Computational redesign of a three-helix minibinder against a PE domain-containing protein from Kribbella

The target was a PE domain-containing protein from the bacterium Kribbella, and the binder was a minibinder of 70 residues.

Target sequence: MNDEDLNIDWAVLDVEGVAQVIERAARSISKNEKYRHAVEIEDLEQDARILVATKEDLQECAYGDELGLLHHRLVQDLKDQYKTKAKHADKLTSYDVLLEKAGVE

Starting binder sequence: SPNFTPDDLTRIAERRFKRHGVSEANREIMYERLREFLRENADGLDNAAVSRFRAMLARFLKAVREAAAQ

Predicted complex (target, then binder):
């Protein structure tokens, strides 16, 4: 099995408490004014699941029963991931608004 | 799910040793535990067995980290 596949561990999502940490981390981001317009909570939850299932340091927190640390790191990773998406969403919104004001169809 | 090999588990552990800078003495302790784990799971390494291995490895690395911080 190659190294990339060895990092993929979907079973970690079944570890006690992990689903609740994911939900809380996604909710924390969804309520943040900086990010709330860039992404929906369902997408945040799915991206969080992917992060935990693919990032070794997050898996270590989950399996080591360090759920507070898992939450903290997961929130930081989500912020880093959506920082770029939030910037692109703002640009697209501005472009759409400009087209509407110009009366283009 | 595909069965894992003993080499897959060794590679999982060794990546963690490198990332955390685990000493040779502590690596030898974990290799001994890996050999025991492989004997206990000689009938195969399914996803459930590997999940138990990852948990054992995570708790070991936590103990190493906490000992180094004291």
């Amino acid at each position: 099995m190659n190294d990339e596949d060895l990092n993929i561990d979907w079973a970690v999502l079944d570890v006690e408490g992990v689903a609740q940490v994911i939900e809380r981390a996604a909710r924390s981001i969804s309520k943040n004014e900086k990010y709330r317009h860039a992404v929906e909570i369902e997408d945040l939850e799915q991206d969080a699941r992917i992060l935990v299932a693919t990032k070794e340091d997050l898996q270590e927190c989950a399996y080591g029963d360090e759920l507070g640390l898992l939450h903290h790191r997961l929130v930081q990773d989500l912020k880093d991931q959506y920082k770029t998406k939030a910037k692109h969403a703002d640009k697209l919104t501005s472009y759409d608004v400009l087209l509407e004001k110009a009366g283009v169809e | 799910s595909p069965n894992f090999t003993p080499d897959d588990l060794t590679r999982i552990a060794e990546r963690r040793f490198k990332r955390h800078g685990v000493s040779e003495a502590n690596r030898e302790i974990m290799y001994e535990r890996l050999r025991e784990f492989l004997r206990e799971n000689a009938d195969g390494l399914d996803n459930a067995a590997v999940s138990r291995f990852r948990a054992m490895l995570a708790r070991f690395l936590k103990a190493v980290r906490e000992a180094a911080a004291q």

Every structure and every change in binding described here was computed with a structure prediction model, and nothing was measured in the laboratory.

The first candidate carried A55I/A63E, both in helix 3 of the binder. Adding A55I/A63E to the binder was predicted to make binding tighter, and the pair was carried forward. A55 had packed against Y63 of the target, and I55 kept that contact. Position 63 had no steady contact before or after. A larger nonpolar side chain probably covered more of the tyrosine ring, although the two changes were not separated.

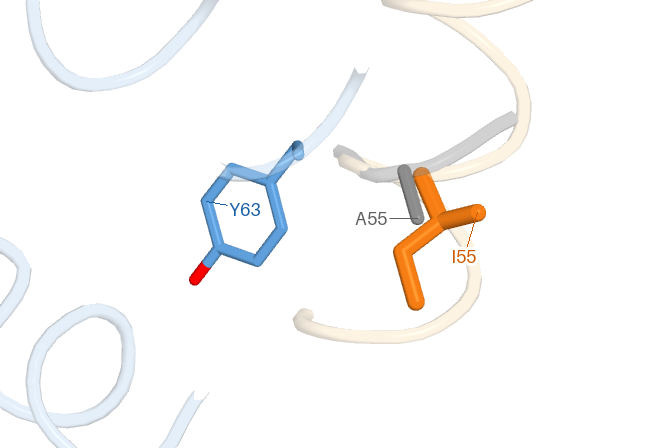
Close-up of A55I beside target residue Y63, with the old side chain in gray, the new one in orange and the target in blue. Throughout, dashed lines are the polar contacts of just the one model drawn; the description keeps to bonds found in a majority of the models.

The next candidate combined R54V, L61I and R65L, again in helix 3. Bearing the R54V/L61I/R65L substitutions, the binder was predicted to bind the target far less strongly, and the template stayed as it was. R54 had hydrogen-bonded to the backbone of target L6, formed a salt bridge with D9 and packed against Y63, while R65 had paired with E66. L61 had made only slight contact with E60. The model did not settle on a placement for the variant. The likely reason is that valine and leucine, being uncharged, could not replace the two salt bridges.

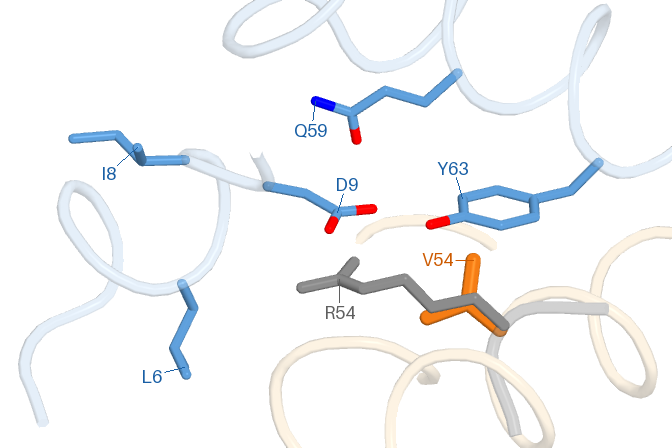
Close-up of R54V, the variant laid onto the earlier design's pose, with target residues L6, I8, D9, Q59 and Y63.

F4Y, R16K and D43G were then introduced together, in the N-terminal loop, helix 1 and a loop away from the target. Introduced into the template, F4Y/R16K/D43G produced a predicted gain in binding, and all three were kept. Y4 still packed against M1 and L6 of the target, as F4 had. K16 still packed against E56 and E60, and its salt bridges now reached both. G43, like D43, touched nothing steadily. The changes at 4 and 16 preserved an aromatic ring and a positive charge, which may be why the contacts survived, but the source of the gain was not isolated.

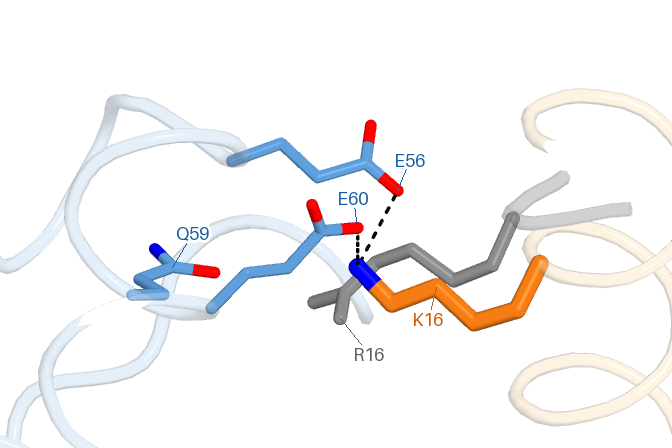
Close-up of R16K with target residues E56, Q59 and E60.

R11D/R54Y altered one arginine in helix 1 and one in helix 3. On the matter of R11D/R54Y, predicted binding suffered badly, and the template was retained. R11 had hydrogen-bonded to the backbone of target M1 and packed on L6, and R54 had held L6, D9 and Y63 as before. No reliable pose was found for the variant. Aspartate reverses the charge at position 11, which probably suits a target surface bearing D3 and D9 poorly.

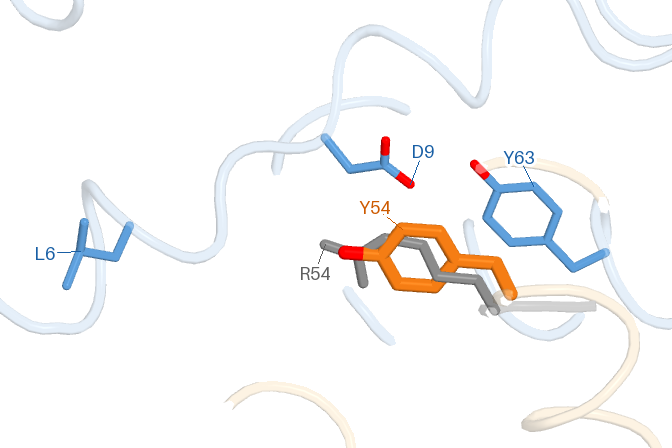
Close-up of R54Y with target residues L6, D9 and Y63.

The following candidate carried Y4Q/R15Y. Adding Y4Q/R15Y to the binder was predicted to make binding much weaker, so neither change was adopted. Y4 had packed on M1 and L6. R15, in helix 1, had hydrogen-bonded to N7 of the target, packed on N7 and E56, and formed a salt bridge with E56. The variant's pose was too uncertain to interpret. Tyrosine has no positive charge with which to answer E56, and glutamine has no aromatic ring, so either loss may have contributed.

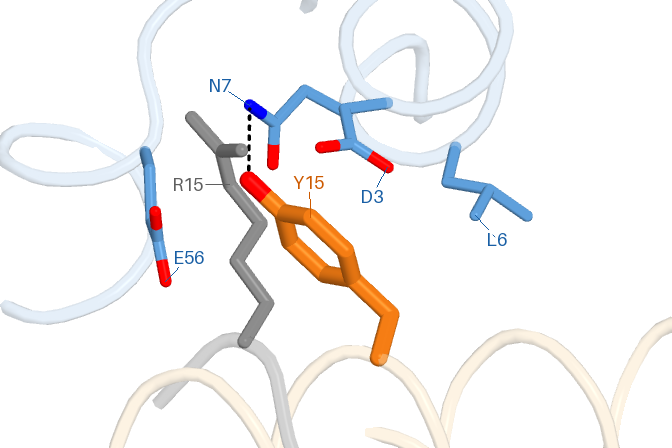
Close-up of R15Y with target residues D3, L6, N7 and E56.

D8A, K16R and R54W were tested next. Bearing the D8A/K16R/R54W substitutions, the binder was predicted to bind the target far less strongly, and the template was unchanged. Here the model did return a pose. A8 still packed on target L6, and R16 kept its salt bridges with E56 and E60 while gaining hydrogen bonds to N7 and Q59. W54 packed on D9 and Y63 and hydrogen-bonded to D9, but the salt bridge and the bond to the L6 backbone were gone. R11 also lost its hydrogen bond to the M1 backbone, and R15 its bond to N7. Tryptophan's lack of charge at position 54 is a plausible cause, though not an isolated one.

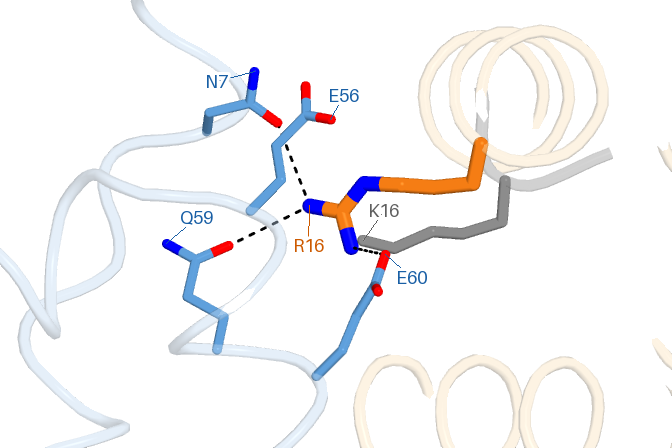
Close-up of K16R with target residues N7, E56, Q59 and E60.

I12R, K16Y and R19I all fell in helix 1. Introduced into the template, I12R/K16Y/R19I produced a large predicted loss in binding, and the template stood. I12 had packed on L6 of the target, while K16 and R19 had both packed on and paired with E56 and E60. The model gave no dependable placement. The set put a charge where a nonpolar side chain had met leucine and removed two charges facing glutamates, a mismatch of polarity that probably explains the loss.

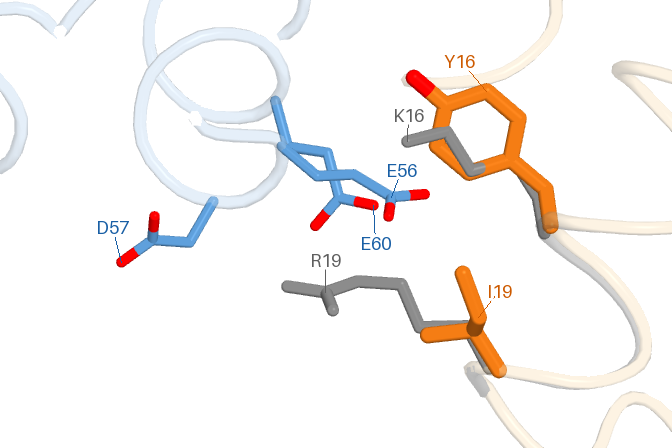
Close-up of K16Y and R19I, the variant laid onto the earlier design's pose, with target residues E56, D57 and E60.

The same charged region was altered by K16L/R19W, accompanied by S51D in helix 3. On the matter of K16L/R19W/S51D, predicted binding suffered severely, and nothing was carried forward. The contacts of K16 and R19 with E56 and E60 were those just described, and S51 had only grazed A11 and Y63 of the target. The variant's position could not be predicted with confidence. Losing both positive charges beside two glutamates was probably costly, and the added aspartate may have contributed.

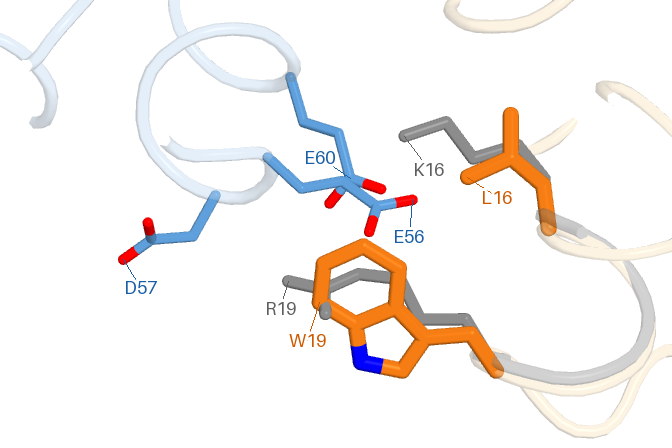
Close-up of R19W and K16L, the variant laid onto the earlier design's pose, with target residues E56, D57 and E60.

A further candidate combined D8S, S51T and R54A. Adding D8S/S51T/R54A to the binder was predicted to make binding much weaker, and the template was kept. D8 had packed on target L6, S51 had made its slight contacts with A11 and Y63, and R54 had served L6, D9 and Y63. No trustworthy pose emerged. Alanine is too short and has no charge to pair with D9, which makes R54A a reasonable suspect.

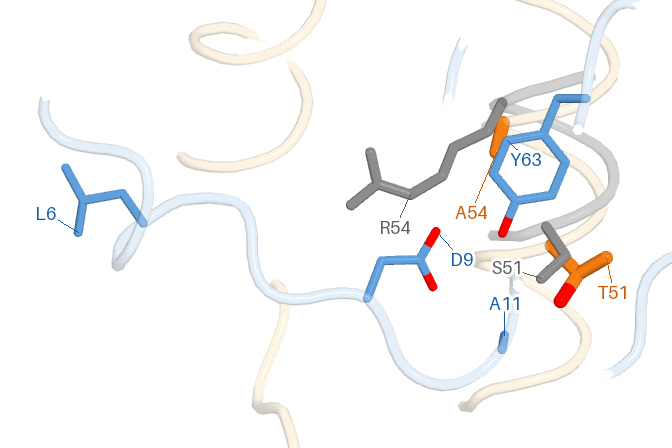
Close-up of R54A and S51T with target residues L6, D9, A11 and Y63.

Y4K, R15Y and I55A came next, the last restoring the original alanine. Bearing the Y4K/R15Y/I55A substitutions, the binder was predicted to bind the target far less strongly, and the template did not change. Y4 had packed on M1 and L6, R15 had engaged N7 and E56, and I55 had packed on Y63. The pose was again unresolved. A55 had been present in the starting design, so the larger part of the loss more likely came from positions 4 and 15, where an aromatic ring and a positive charge were given up.

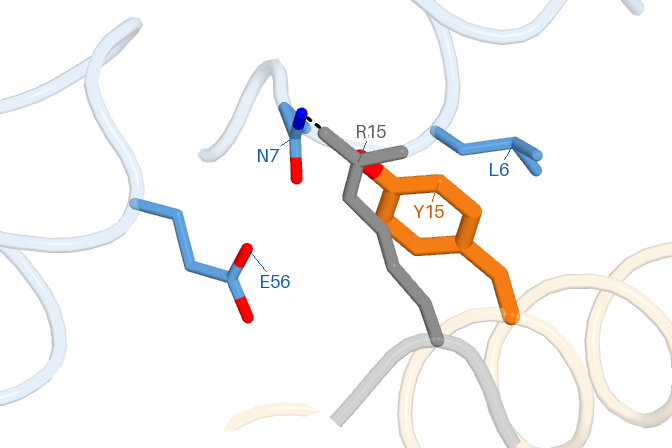
Close-up of R15Y with target residues L6, N7 and E56.

R15T, K16M and R54H replaced three basic residues at once. Introduced into the template, R15T/K16M/R54H produced a large predicted loss in binding, and the template was retained. R15 had paired with E56, K16 with E56 and E60, and R54 with D9. The model could not place the variant convincingly. Threonine and methionine are uncharged and histidine is at most weakly basic, so the acidic target residues were probably left without partners.

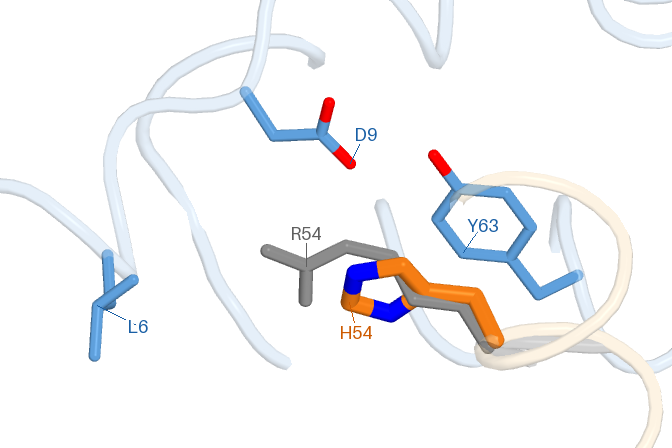
Close-up of R54H, the variant laid onto the earlier design's pose, with target residues L6, D9 and Y63.

Two of those positions recurred in I12M/R15N/R54P. On the matter of I12M/R15N/R54P, predicted binding suffered greatly, and the changes were dropped. I12 had packed on target L6, and R15 and R54 had held their usual partners. The predicted placement was not reliable. Proline commonly disrupts helices, and position 54 lies within helix 3, so R54P may have harmed the fold as well as removing a charge.

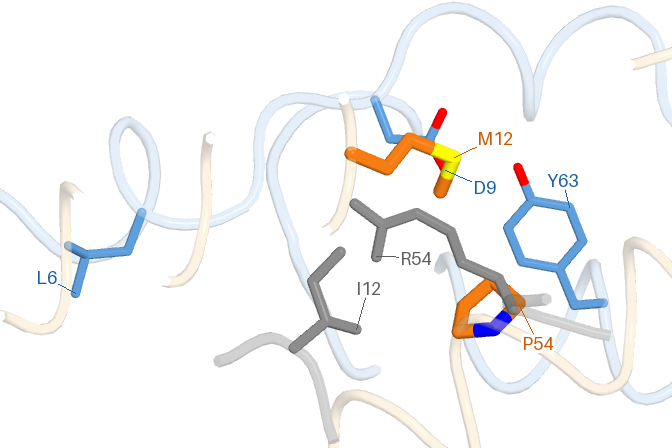
Close-up of R54P and I12M with target residues L6, D9 and Y63.

N3E, K16S and Y31R were placed in the N-terminal loop, helix 1 and helix 2. Adding N3E/K16S/Y31R to the binder was predicted to make binding tighter, and all three joined the template. E3 lightly touched M1 of the target, and position 31 remained without steady contact. S16 merely grazed E60, having lost the lysine's salt bridges with E56 and E60. Meanwhile, R15 gained a hydrogen bond to the backbone of D3, and H20 and A58 packed on E60. The remaining arginines, R15 and R19, probably met the glutamates well enough to make a charge at 16 dispensable.

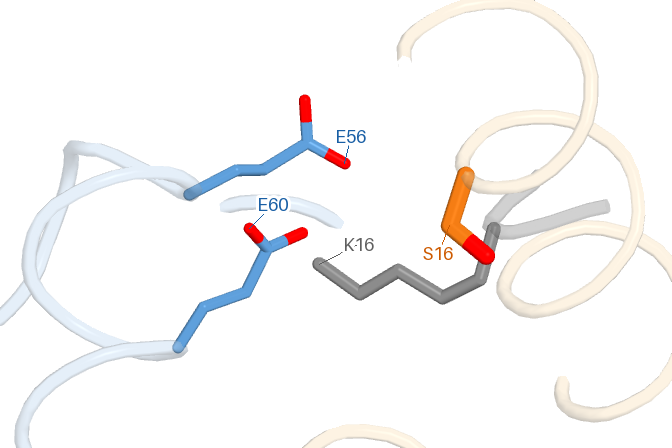
Close-up of K16S with target residues E56 and E60.

G21D, N47A and S51A followed. Bearing the G21D/N47A/S51A substitutions, the binder was predicted to bind the target more strongly, and the set was adopted. Positions 21 and 47 made no steady contact before or after, and A51 kept only a faint touch on Y63, without the one S51 had made to A11. These contacts do not explain the gain.

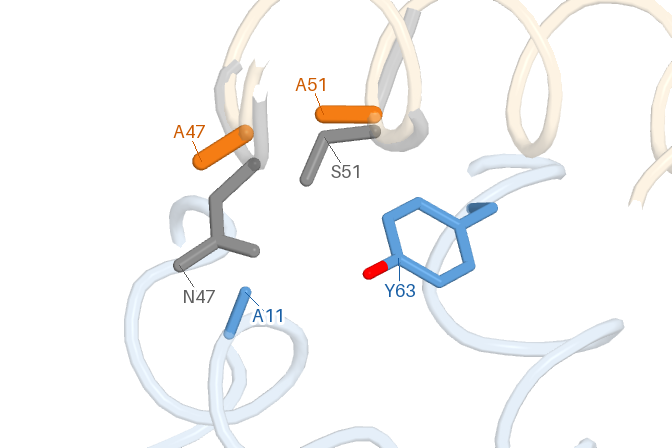
Close-up of S51A and N47A with target residues A11 and Y63.

R11M, R15N and R19E then altered three arginines along helix 1. Introduced into the template, R11M/R15N/R19E produced a large predicted loss in binding, and the template stayed in place. R11 had paired with D3, R15 with E56, and R19 with E56 and E60. The variant had no well-defined pose. Two charges were removed and a third was reversed opposite glutamates, so repulsion probably added to the lost pairing.

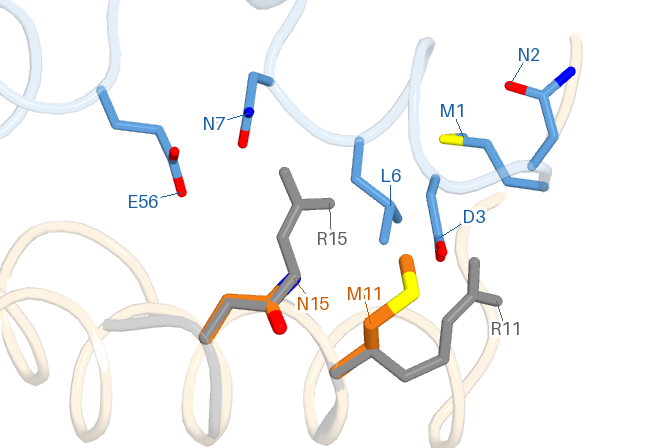
Close-up of R11M and R15N, the variant laid onto the earlier design's pose, with target residues M1, N2, D3, L6, N7 and E56.

Y4D, A51K and L61I were also combined. On the matter of Y4D/A51K/L61I, predicted binding suffered heavily, and the template was left unaltered. Y4 had packed on M1 of the target, A51 had brushed Y63, and L61 had packed on E60. No firm pose was obtained. Aspartate lacks the ring that had covered M1, and lysine is far bulkier than alanine, so either may have been responsible; isoleucine resembles leucine in size and polarity and seems a less likely cause.

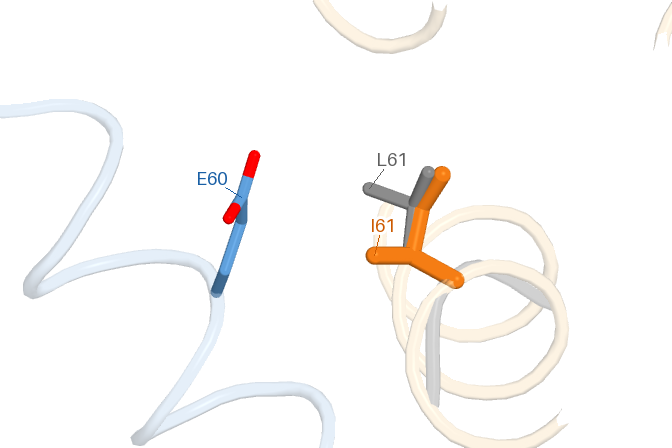
Close-up of L61I, the variant laid onto the earlier design's pose, with target residue E60.

The best design was therefore the template that already carried G21D/N47A/S51A, and its binding was predicted to be far stronger than that of the starting design.

Best binder sequence: SPEYTPDDLTRIAERSFKRHDVSEANREIMRERLREFLRENAGGLDAAAVARFRIMLARFLKEVREAAAQ

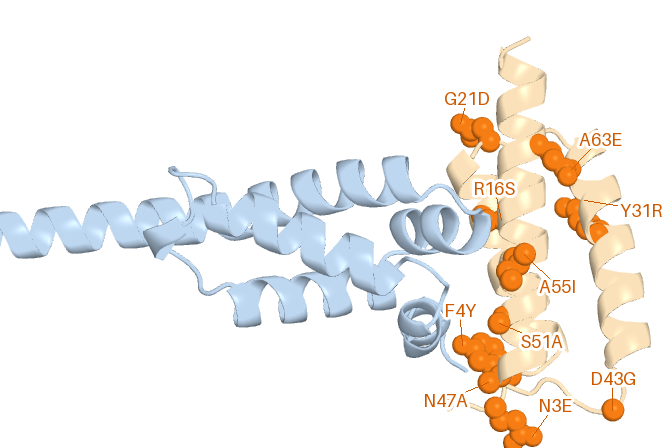
The whole final complex, with the target in pale blue, the binder in pale orange and the side chains that differ from the start as orange spheres.

Taken together, the predictions favor a binder that meets this acidic target surface with arginines. In helix 1, R11 faced D3, R15 faced E56, and R19 faced E56 and E60; in helix 3, R54 faced D9 and R65 faced E66. Every replacement tried at these positions accompanied a large predicted loss, but always alongside other changes, so the share owed to each remains uncertain. Position 16 was the exception, since serine was accepted there while R15 and R19 were intact.

Between the charges, the predictions favor nonpolar or aromatic side chains: I12 against L6, I55 against Y63, and an aromatic residue at position 4 against M1. At position 51, small alanine was accepted, whereas aspartate, threonine and lysine appeared only in failed combinations. What the predictions advise against is placing acidic residues opposite the target's own acids, exchanging the paired arginines for uncharged side chains, and putting proline within helix 3.